Scientist: The target is peptidoglycan peptidase from unclassified Flavobacteriales: MIKLLFLHKSHKPYSFLWLFIIIACANFYCTKNNTLKFQNGDLLFQDLDSSPLCDAIEKVTNSIDDLNFSHVGIITLINKKEYVLEAFVNGVDTIPLKQFLKRSLNQDNEPKVIVGRLKEEFSSYIPKAIENGFELIGKEYDEEFKINNDKFYCSELIYEIFLNSNNNSLFELQPMTYKHDDKIIDIWVEYFNKLGIPVPESEPGINPGGISLSNKINIIHKFY

The starting binder is this nanobody, with both chains numbered sequentially: AVQLQASGGGFVQPGGSLRLSCAASGFTFSYVNMGWFRQAPGKEREFVSAISLKGGSTYYADSVKGRFTISRDNSKNTVYLQMNSLRAEDTATYYCAAVFGSYFEYEDVPYWGQGTQVTVSS

Here is the predicted structure of the unmutated complex.
């Protein structure tokens, strides 16, 4: 038993099953993908298991290969160990790659993760982006999905860390939509109503699916 | 190069106290959670305590809770472990560690210090 899991305030329970799944996934990962080597800056597009919010994000987002991504993180190697820098429920932080992969599995115990890598002509941006990301560790999760409020949602973090000194990012903002079939989905109406703000339809934003479609990345691996 | 220099170990009788220190260099100390692990002969290295990058959150293994206190001084790049009410089972080599995120598995720790020996015996 690994007694160190979930020692901080997290909404996730202790996960004895996750420890077992990590060992199984690591075995399958090593057997199936022993030539894959992660690099700093690799983007991990993830289909998170079931919250109503994750499902709602996926419903209004286009993605590569018509997959449904609700989350994205970025690989950072720390002393040759793989970590994922992400904005998640507890804000901007890192998580071991093994833990990132195991938190959302399909029925075949495959991580619901697709890996993107910046094309070579953009790889020089990665060291500064990782440095920028570490400076943001401890920032809160952006529940309002609002650019420039010193809080970060998952894809907003990716946008932010790739900003240069001229306020241009490698990835572009787009007008966001919360509509399906020309109507704002009820779950989004309820979500923003609880926050006490109007649905920010057409406001600038960025989502994981949109990043997955960028012509600046190659998809280098599909776990599922 | 990352360096973590642990010190303050020694020989102490049961019920006694020791204070361990770990001076860090080679990374931005205020961006990293810090932790203490220990290893007794013939056993796996185990988590003892951790402290968040700003010092607002502390974590303890059940076996040391109430007896040990972790703290940090970001101006000195140093983490401390105050160990009170020491018991024979606390005898181990104590290691400080740079810890990323909230997962304190020893296989995931990217940087370890040299250990300092703590021996609790009558």
């Amino acid at each position: 038993m690994i007694k160190l899991l979930f020692l901080h305030k997290s909404h996730k329970p202790y996960s004895f099953l996750w420890l077992f799944i990590i060992i199984a996934c690591a075995n399958f990962y090593c057997t199936k993908n022993n030539t894959l080597k992660f690099q700093n800056g690799d983007l991990l597009f993830q289909d998170l298991d079931s919250s109503p919010l994750c499902d709602a994000i996926e419903k209004v987002t286009n993605s590569i290969d018509d997959l449904n991504f609700s989350h994205v993180g970025i690989i950072t190697l720390i002393n040759k160990k793989e970590y994922v820098l992400e904005a998640f429920v507890n804000g901007v932080d890192t998580i071991p790659l093994k833990q990132f992969l195991k938190r959302s599995l399909n029925q075949d115990n495959e991580p619901k993760v697709i890996v993107g890598r910046l094309k070579e002509e953009f790889s020089s941006y990665i060291p500064k982006a990782i440095e920028n990301g570490f400076e943001l560790i401890g920032k809160e999760y952006d529940e309002e999905f609002k650019i420039n409020n010193d809080k970060f949602y998952c894809s907003e973090l990716i946008y932010e860390i790739f900003l240069n000194s001229n306020n241009n990012s490698l990835f572009e903002l787009q007008p966001m939509t919360y509509k399906h079939d020309d109507k704002i989905i009820d779950i989004w109406v309820e979500y923003f109503n609880k926050l006490g703000i109007p649905v920010p339809e057409s406001e600038p934003g960025i989502n994981p699916g949109g990043i997955s479609l960028s012509n600046k990345i190659n998809i280098i691996h599909k776990f599922y | 190069a990352v360096q973590l220099q642990a010190s303050g170990g020694g020989f102490v009788q049961p019920g006694g106290s020791l204070r361990l220190s770990c001076a860090a260099s080679g990374f931005t100390f205020s961006y990293v959670n810090m932790g203490w692990f220990r290893q007794a002969p013939g056993k796996e290295r185990e988590f003892v305590s951790a402290i968040s990058l700003k010092g607002g959150s502390t974590y303890y293994a059940d076996s040391v809770k109430g007896r040990f206190t972790i703290s940090r001084d970001n101006s000195k790049n140093t983490v401390y472990l105050q160990m009170n009410s020491l018991r024979a089972e606390d005898t181990a080599t104590y290691y400080c560690a740079a810890v990323f995120g909230s997962y304190f598995e020893y296989e995931d720790v990217p940087y370890w210090g040299q250990g300092t020996q703590v021996t609790v015996s009558s």

All structures and changes in binding here are computed predictions, unconfirmed by measurement.

What happens with phenylalanine in place of Tyr59, in the binder's CDR2?

Colleague: The starting design has no reliable placement on the target, so Tyr59 has no assignable partners. Predicted binding is weaker with the substitution. The variant cannot be placed either, which leaves the cost of removing the hydroxyl unexplained. The starting design remains the template, the best design so far, on which each variant is built.

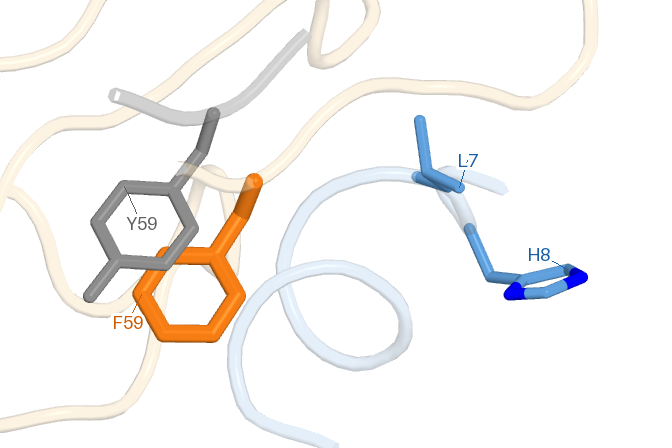
Phenylalanine in place of Tyr59, with the old side chain gray, the new one orange, and target residues Leu7 and His8 blue. Throughout, dashed lines are the polar contacts of just the one model drawn; the text counts only contacts that most of the models share.

Scientist: What about valine in place of Glu107, in CDR3?

Colleague: The contacts of Glu107 are likewise unknown in this template. Computed binding goes down, and glutamate stays. Valine removes a negative charge and adds branching near the backbone, but without a dependable complex I cannot say which matters.

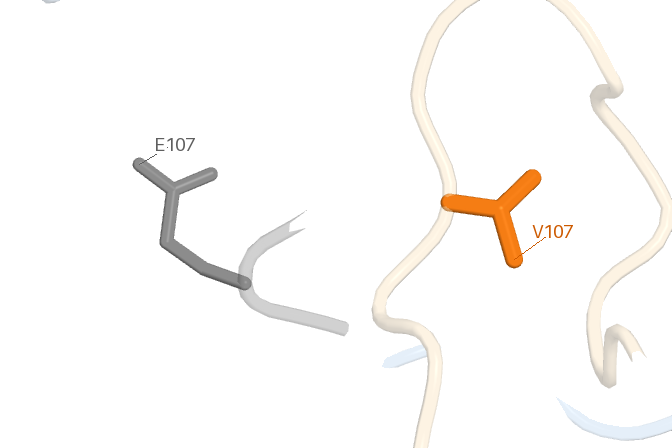
Valine in place of Glu107, with no target residue near enough to draw.

Scientist: And isoleucine in place of Phe100, also in CDR3?

Colleague: Phe100 has no contacts I can trust. Predicted affinity is higher with isoleucine, and this variant becomes the template. The binder now takes up a well-defined position, with Ile100 against the target's strand residues Tyr83, Thr94 and Ile95. A compact, branched hydrophobic side chain probably fits there better than a broad ring, letting the surrounding loop settle.

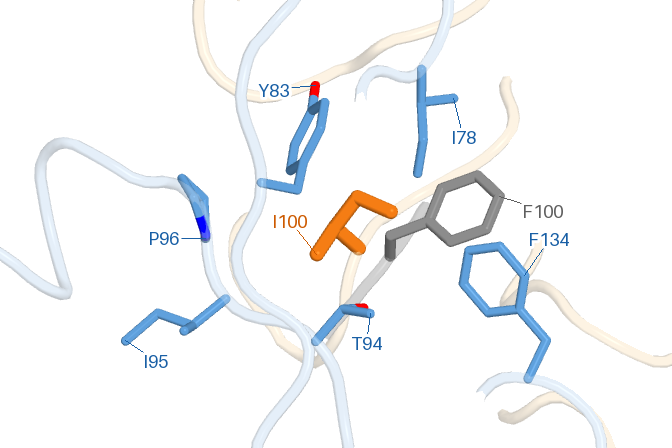
Isoleucine in place of Phe100, with target residues including Tyr83, Thr94 and Ile95.

Scientist: On that template, how does aspartate in place of Glu107 fare?

Colleague: Glu107 now makes a backbone hydrogen bond to the target's Lys81. Predicted binding is much weaker with aspartate, and the binder's position becomes uncertain. The charge is unchanged, and a backbone bond alone does not explain the loss. Perhaps the shorter side chain favors a different loop shape. The template keeps Glu107.

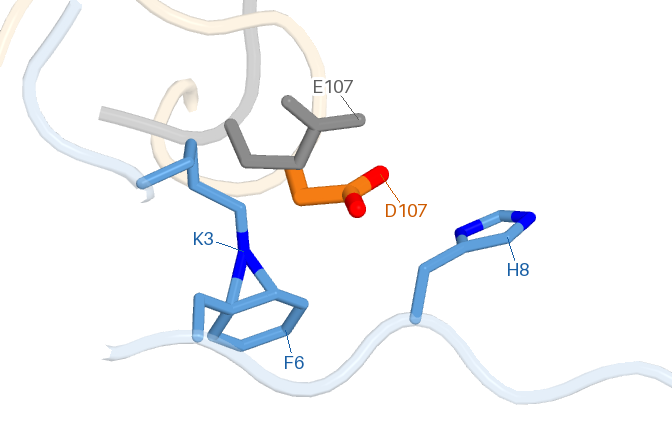
Aspartate in place of Glu107, with target residues Lys3, Phe6 and His8.

Scientist: What does histidine in place of Tyr103 do?

Colleague: Tyr103, in CDR3, rests against the target's Ile95, Pro96 and Gln99, where a strand leads into a helix. Computed binding goes down sharply, so tyrosine is retained. No credible complex emerges for the variant. Histidine's smaller, more polar ring probably covers the nonpolar surfaces of Ile95 and Pro96 less well.

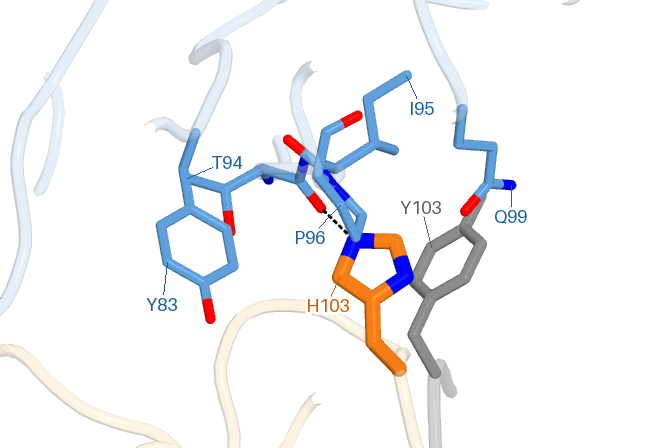
Histidine in place of Tyr103, with target residues including Ile95, Pro96 and Gln99.

Scientist: How about aspartate in place of Val109?

Colleague: This CDR3 valine forms a backbone hydrogen bond with the target's Lys81. Predicted affinity is far lower, and the template is unchanged. A nearby lysine might seem to invite an acidic partner, but the variant has no reliable bound arrangement. Valine favors an extended backbone more than aspartate does, so it may help hold this stretch in shape beside the target's strand.

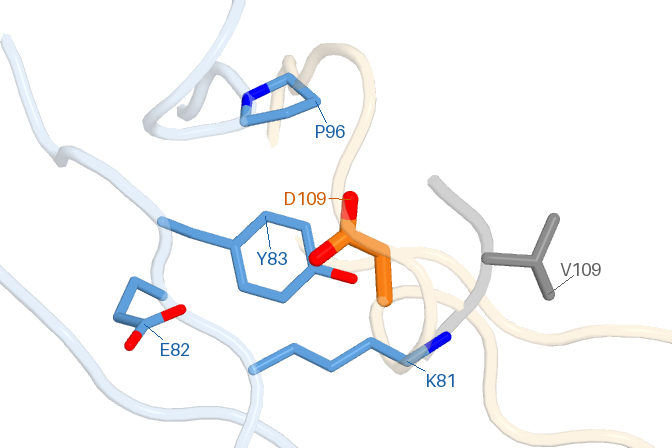
Aspartate in place of Val109, with target residues Lys81, Glu82, Tyr83 and Pro96.

Scientist: In CDR1, what comes of alanine in place of Tyr31?

Colleague: Tyr31 lies against Phe134 and Glu135 on a target helix. The substitution makes predicted binding much weaker and is not carried forward. The variant's contacts are unresolved, but a methyl group presumably cannot reach across the surface that the tyrosine ring covers.

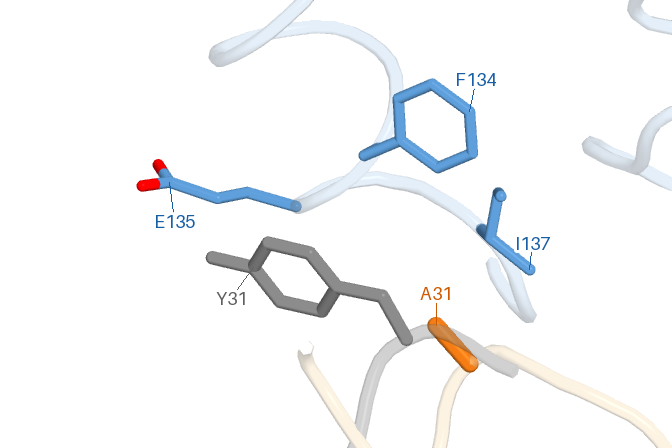
Alanine in place of Tyr31, with target residues Phe134, Glu135 and Ile137.

Scientist: And tyrosine in place of Gly101?

Colleague: Gly101, in CDR3, only grazes the target's Asp93 and Thr94. Computed binding goes down a long way, and glycine stays. The binder no longer docks convincingly. Light contact need not mean spare room: glycine may let the loop pass close to the strand, or adopt a bend that tyrosine resists.

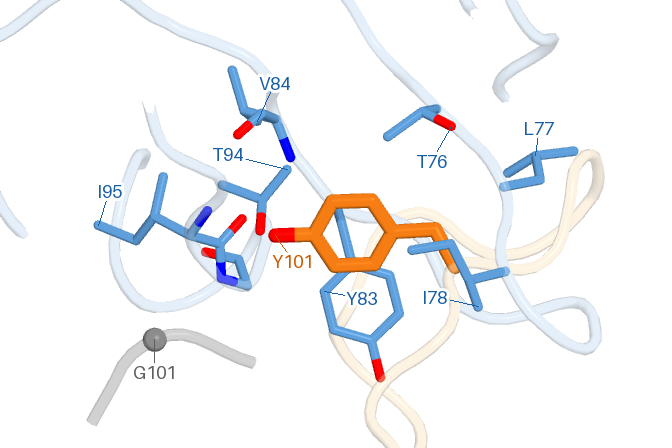
Tyrosine in place of Gly101, with target residues including Ile78, Tyr83, Thr94 and Ile95.

Scientist: What happens with asparagine in place of Ile100?

Colleague: Ile100 nestles against the target's Tyr83, Thr94 and Ile95. With asparagine, predicted affinity is much lower, and no placement is trustworthy. The two residues are roughly alike in size, but burying an amide on this largely nonpolar patch probably costs hydrogen bonds to water without replacing them. The template stands.

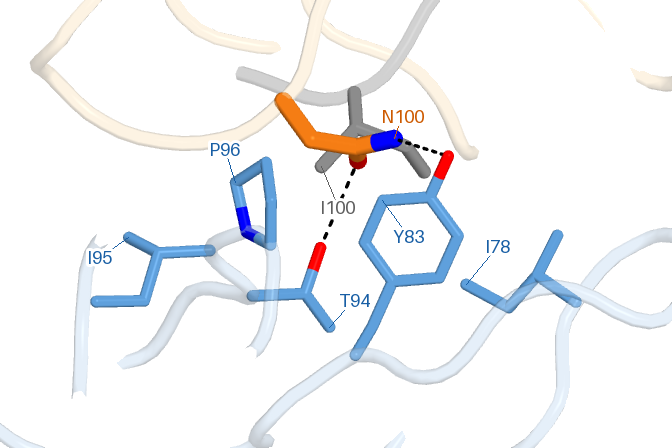
Asparagine in place of Ile100, with target residues including Tyr83, Thr94 and Ile95.

Scientist: How does isoleucine in place of Tyr111 compare?

Colleague: Tyr111, at the end of CDR3, leans on the target's Ile78 and Asn79, where a strand turns into a loop. Predicted binding is far weaker, so Tyr111 remains. The new contacts cannot be established. Hydrophobic character alone seems insufficient here, and the reach or flat face of tyrosine may be what counts.

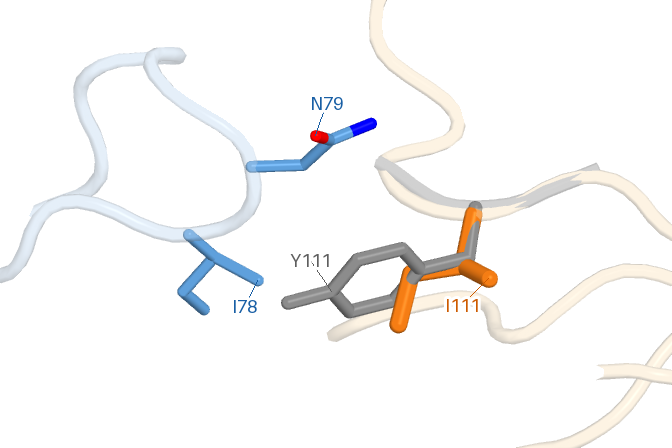
Isoleucine in place of Tyr111, with target residues Ile78 and Asn79.

Scientist: Back in CDR1, what about phenylalanine in place of Tyr31?

Colleague: The tyrosine contacts the target's Phe134 and Glu135. Computed binding goes down steeply, the complex becomes uncertain, and the substitution is dropped. Only the hydroxyl is missing, so ring size cannot be the whole story at this position. A polar tip may suit the surroundings of Glu135, although this template shows no hydrogen bond between the two.

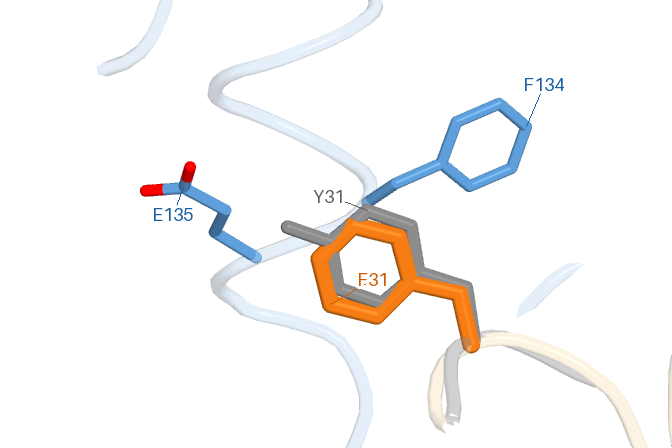
Phenylalanine in place of Tyr31, with target residues Phe134 and Glu135.

Scientist: And isoleucine in place of Tyr31?

Colleague: The starting point is the same contact with the target's Phe134 and Glu135. Predicted affinity is far lower, with no settled binding position, and tyrosine stays. Isoleucine offers neither ring nor hydroxyl. Together with alanine and phenylalanine, it suggests that this helix surface favors the complete tyrosine side chain over a purely nonpolar one.

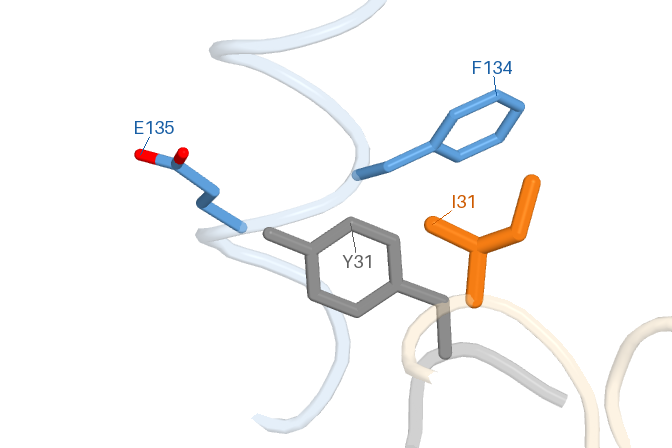
Isoleucine in place of Tyr31, with target residues Phe134 and Glu135.

Scientist: What does leucine in place of Ile100 give?

Colleague: Isoleucine sits on the target patch formed by Tyr83, Thr94 and Ile95. Predicted binding is much weaker with leucine, leaving the template as it is. The variant cannot be positioned with confidence. These isomers are similarly hydrophobic, so shape is the likely issue: leucine branches one carbon farther from the backbone, which changes both its packing and its backbone preferences.

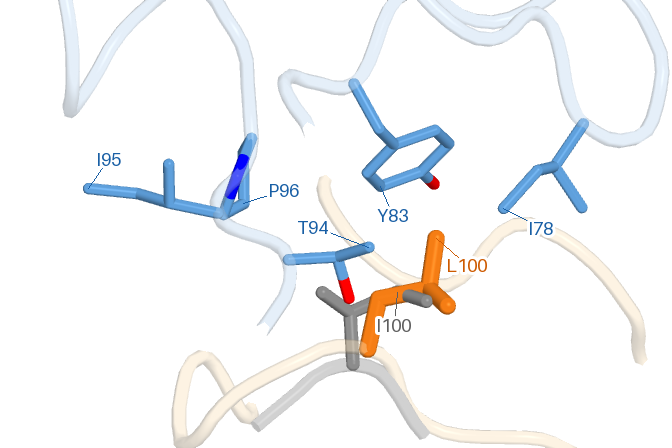
Leucine in place of Ile100, with target residues including Tyr83, Thr94 and Ile95.

Scientist: How about proline in place of Ile100?

Colleague: Again the old side chain touches the target's Tyr83, Thr94 and Ile95. Computed binding goes down heavily, and isoleucine is kept. There is no dependable complex to inspect, but proline restricts the backbone and removes its amide hydrogen, so it may distort CDR3 as well as fill the site poorly.

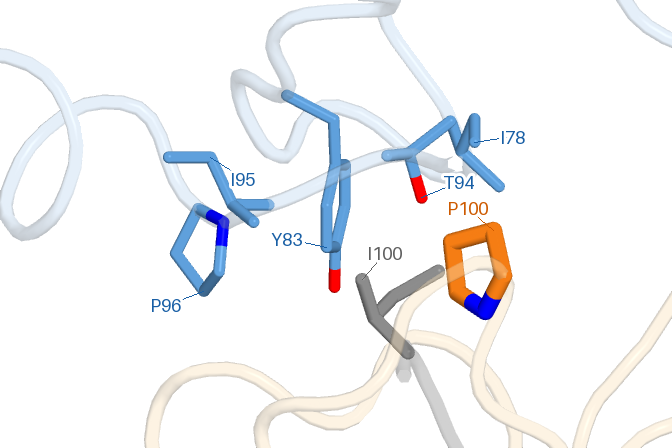
Proline in place of Ile100, with target residues including Tyr83, Thr94 and Ile95.

Scientist: And tyrosine in place of Ile100?

Colleague: The same contacts with the target's Tyr83, Thr94 and Ile95 are at stake. Predicted affinity is much lower, so the template holds. Like the starting design with its phenylalanine, this variant finds no clear seat on the target. Aromatic rings are probably too bulky here, and all the replacements point toward a close fit around isoleucine.

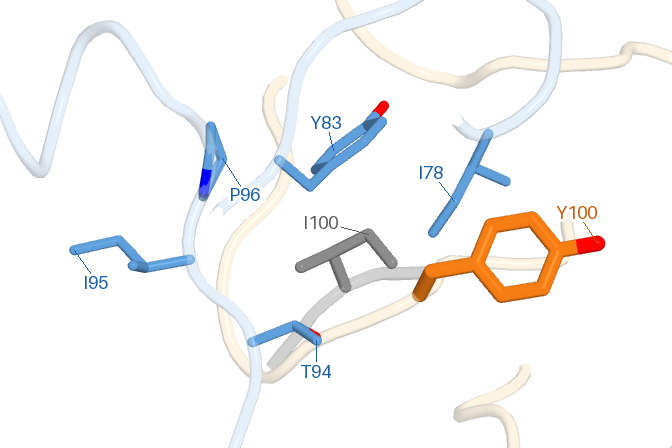
Tyrosine in place of Ile100, with target residues including Tyr83, Thr94 and Ile95.

Scientist: What happens with tyrosine in place of Asp108?

Colleague: Asp108, in CDR3, makes a backbone hydrogen bond to the target's Tyr83 and touches its Pro96. Computed binding goes up sharply, and this variant becomes the template. Tyr108 preserves both interactions and also reaches the target's Gln99, adding packing and a hydrogen bond. The ring probably suits the proline surface better than a carboxylate does, while extending a polar group toward the helix. The binder's Val109 loses its backbone hydrogen bond to the target's Lys81, but the gains appear to outweigh that.

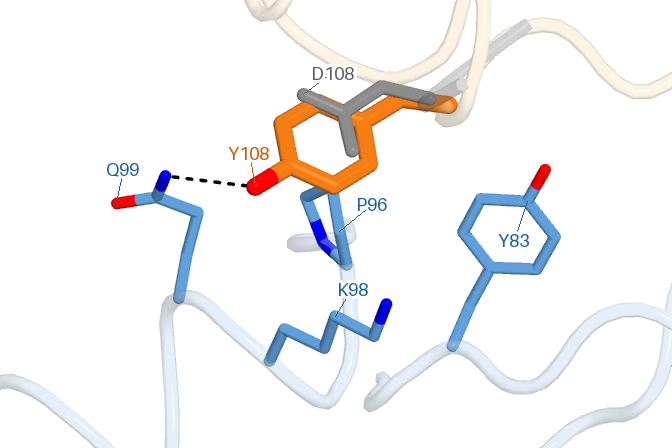
Tyrosine in place of Asp108, with target residues Tyr83, Pro96, Lys98 and Gln99.

Scientist: What about phenylalanine in place of Val32?

Colleague: Val32, in CDR1, has no consistent contact with the target. Predicted binding is much stronger with phenylalanine, and the substitution joins the template. Phe32 reaches the target's Ile78, and the neighboring binder residue Tyr31 gains a hydrogen bond to the target's Glu135. The larger hydrophobic side chain likely spans a gap that valine leaves open, and may also steady CDR1 against the helix.

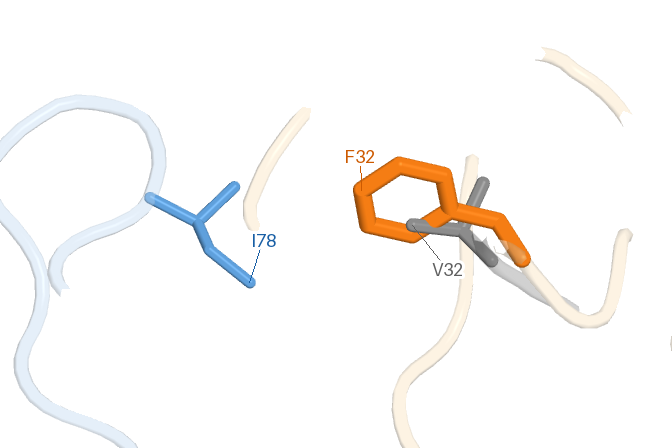
Phenylalanine in place of Val32, with target residue Ile78.

Scientist: Which design ranks highest overall?

Colleague: The one combining isoleucine in place of Phe100, tyrosine in place of Asp108 and phenylalanine in place of Val32. Its predicted affinity is far higher than that of the starting design, and its interface is modelled with confidence.

Its sequence is: AVQLQASGGGFVQPGGSLRLSCAASGFTFSYFNMGWFRQAPGKEREFVSAISLKGGSTYYADSVKGRFTISRDNSKNTVYLQMNSLRAEDTATYYCAAVIGSYFEYEYVPYWGQGTQVTVSS

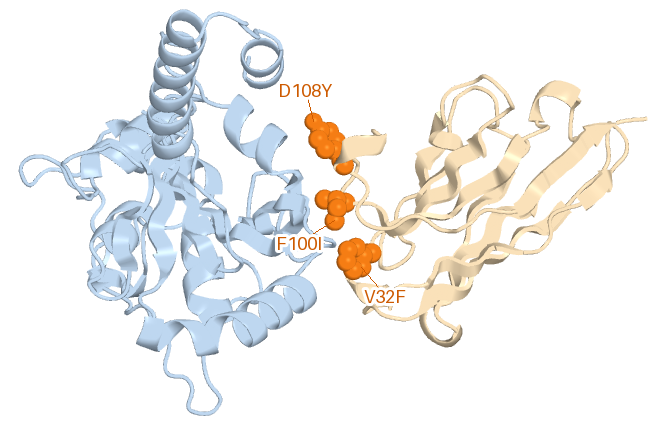
The whole final complex, with the target pale blue, the binder pale orange and the side chains that differ from the start as orange spheres.

Scientist: So what does this target want from a binder?

Colleague: The predictions favor closely fitted hydrophobic contact on its strands, surrounded by aromatic side chains. At binder position 100, that means isoleucine against the target's Tyr83, Thr94 and Ile95. Tyrosines at binder positions 103 and 108 cover the target's Pro96 and Gln99, with Tyr108 supplying a hydrogen bond to that glutamine. The binder's Phe32, Pro110 and Tyr111 gather around the target's Ile78, while Tyr31 brings both a ring and a hydroxyl to the helix bearing Phe134 and Glu135.

Backbone hydrogen bonds link the binder's Glu107, Tyr108 and Pro110 to the target's Lys81, Tyr83 and Asn79, respectively, so the shape of that stretch probably matters too. The binder's Leu53 also touches the target's Ile137, although no variant tests Leu53 or Pro110.

In the binder, the predictions argue against aromatic, polar or differently shaped residues at 100, bulk at Gly101, and trimming the tyrosines at 31, 103 or 111. They also disfavor aspartate at 107 or 109 and, with no structural explanation, valine at 107 and phenylalanine at 59. Even conservative substitutions can cost a great deal of predicted affinity. Added size is favored at 32 and 108, where an aromatic ring reaches target surface that the shorter side chain misses.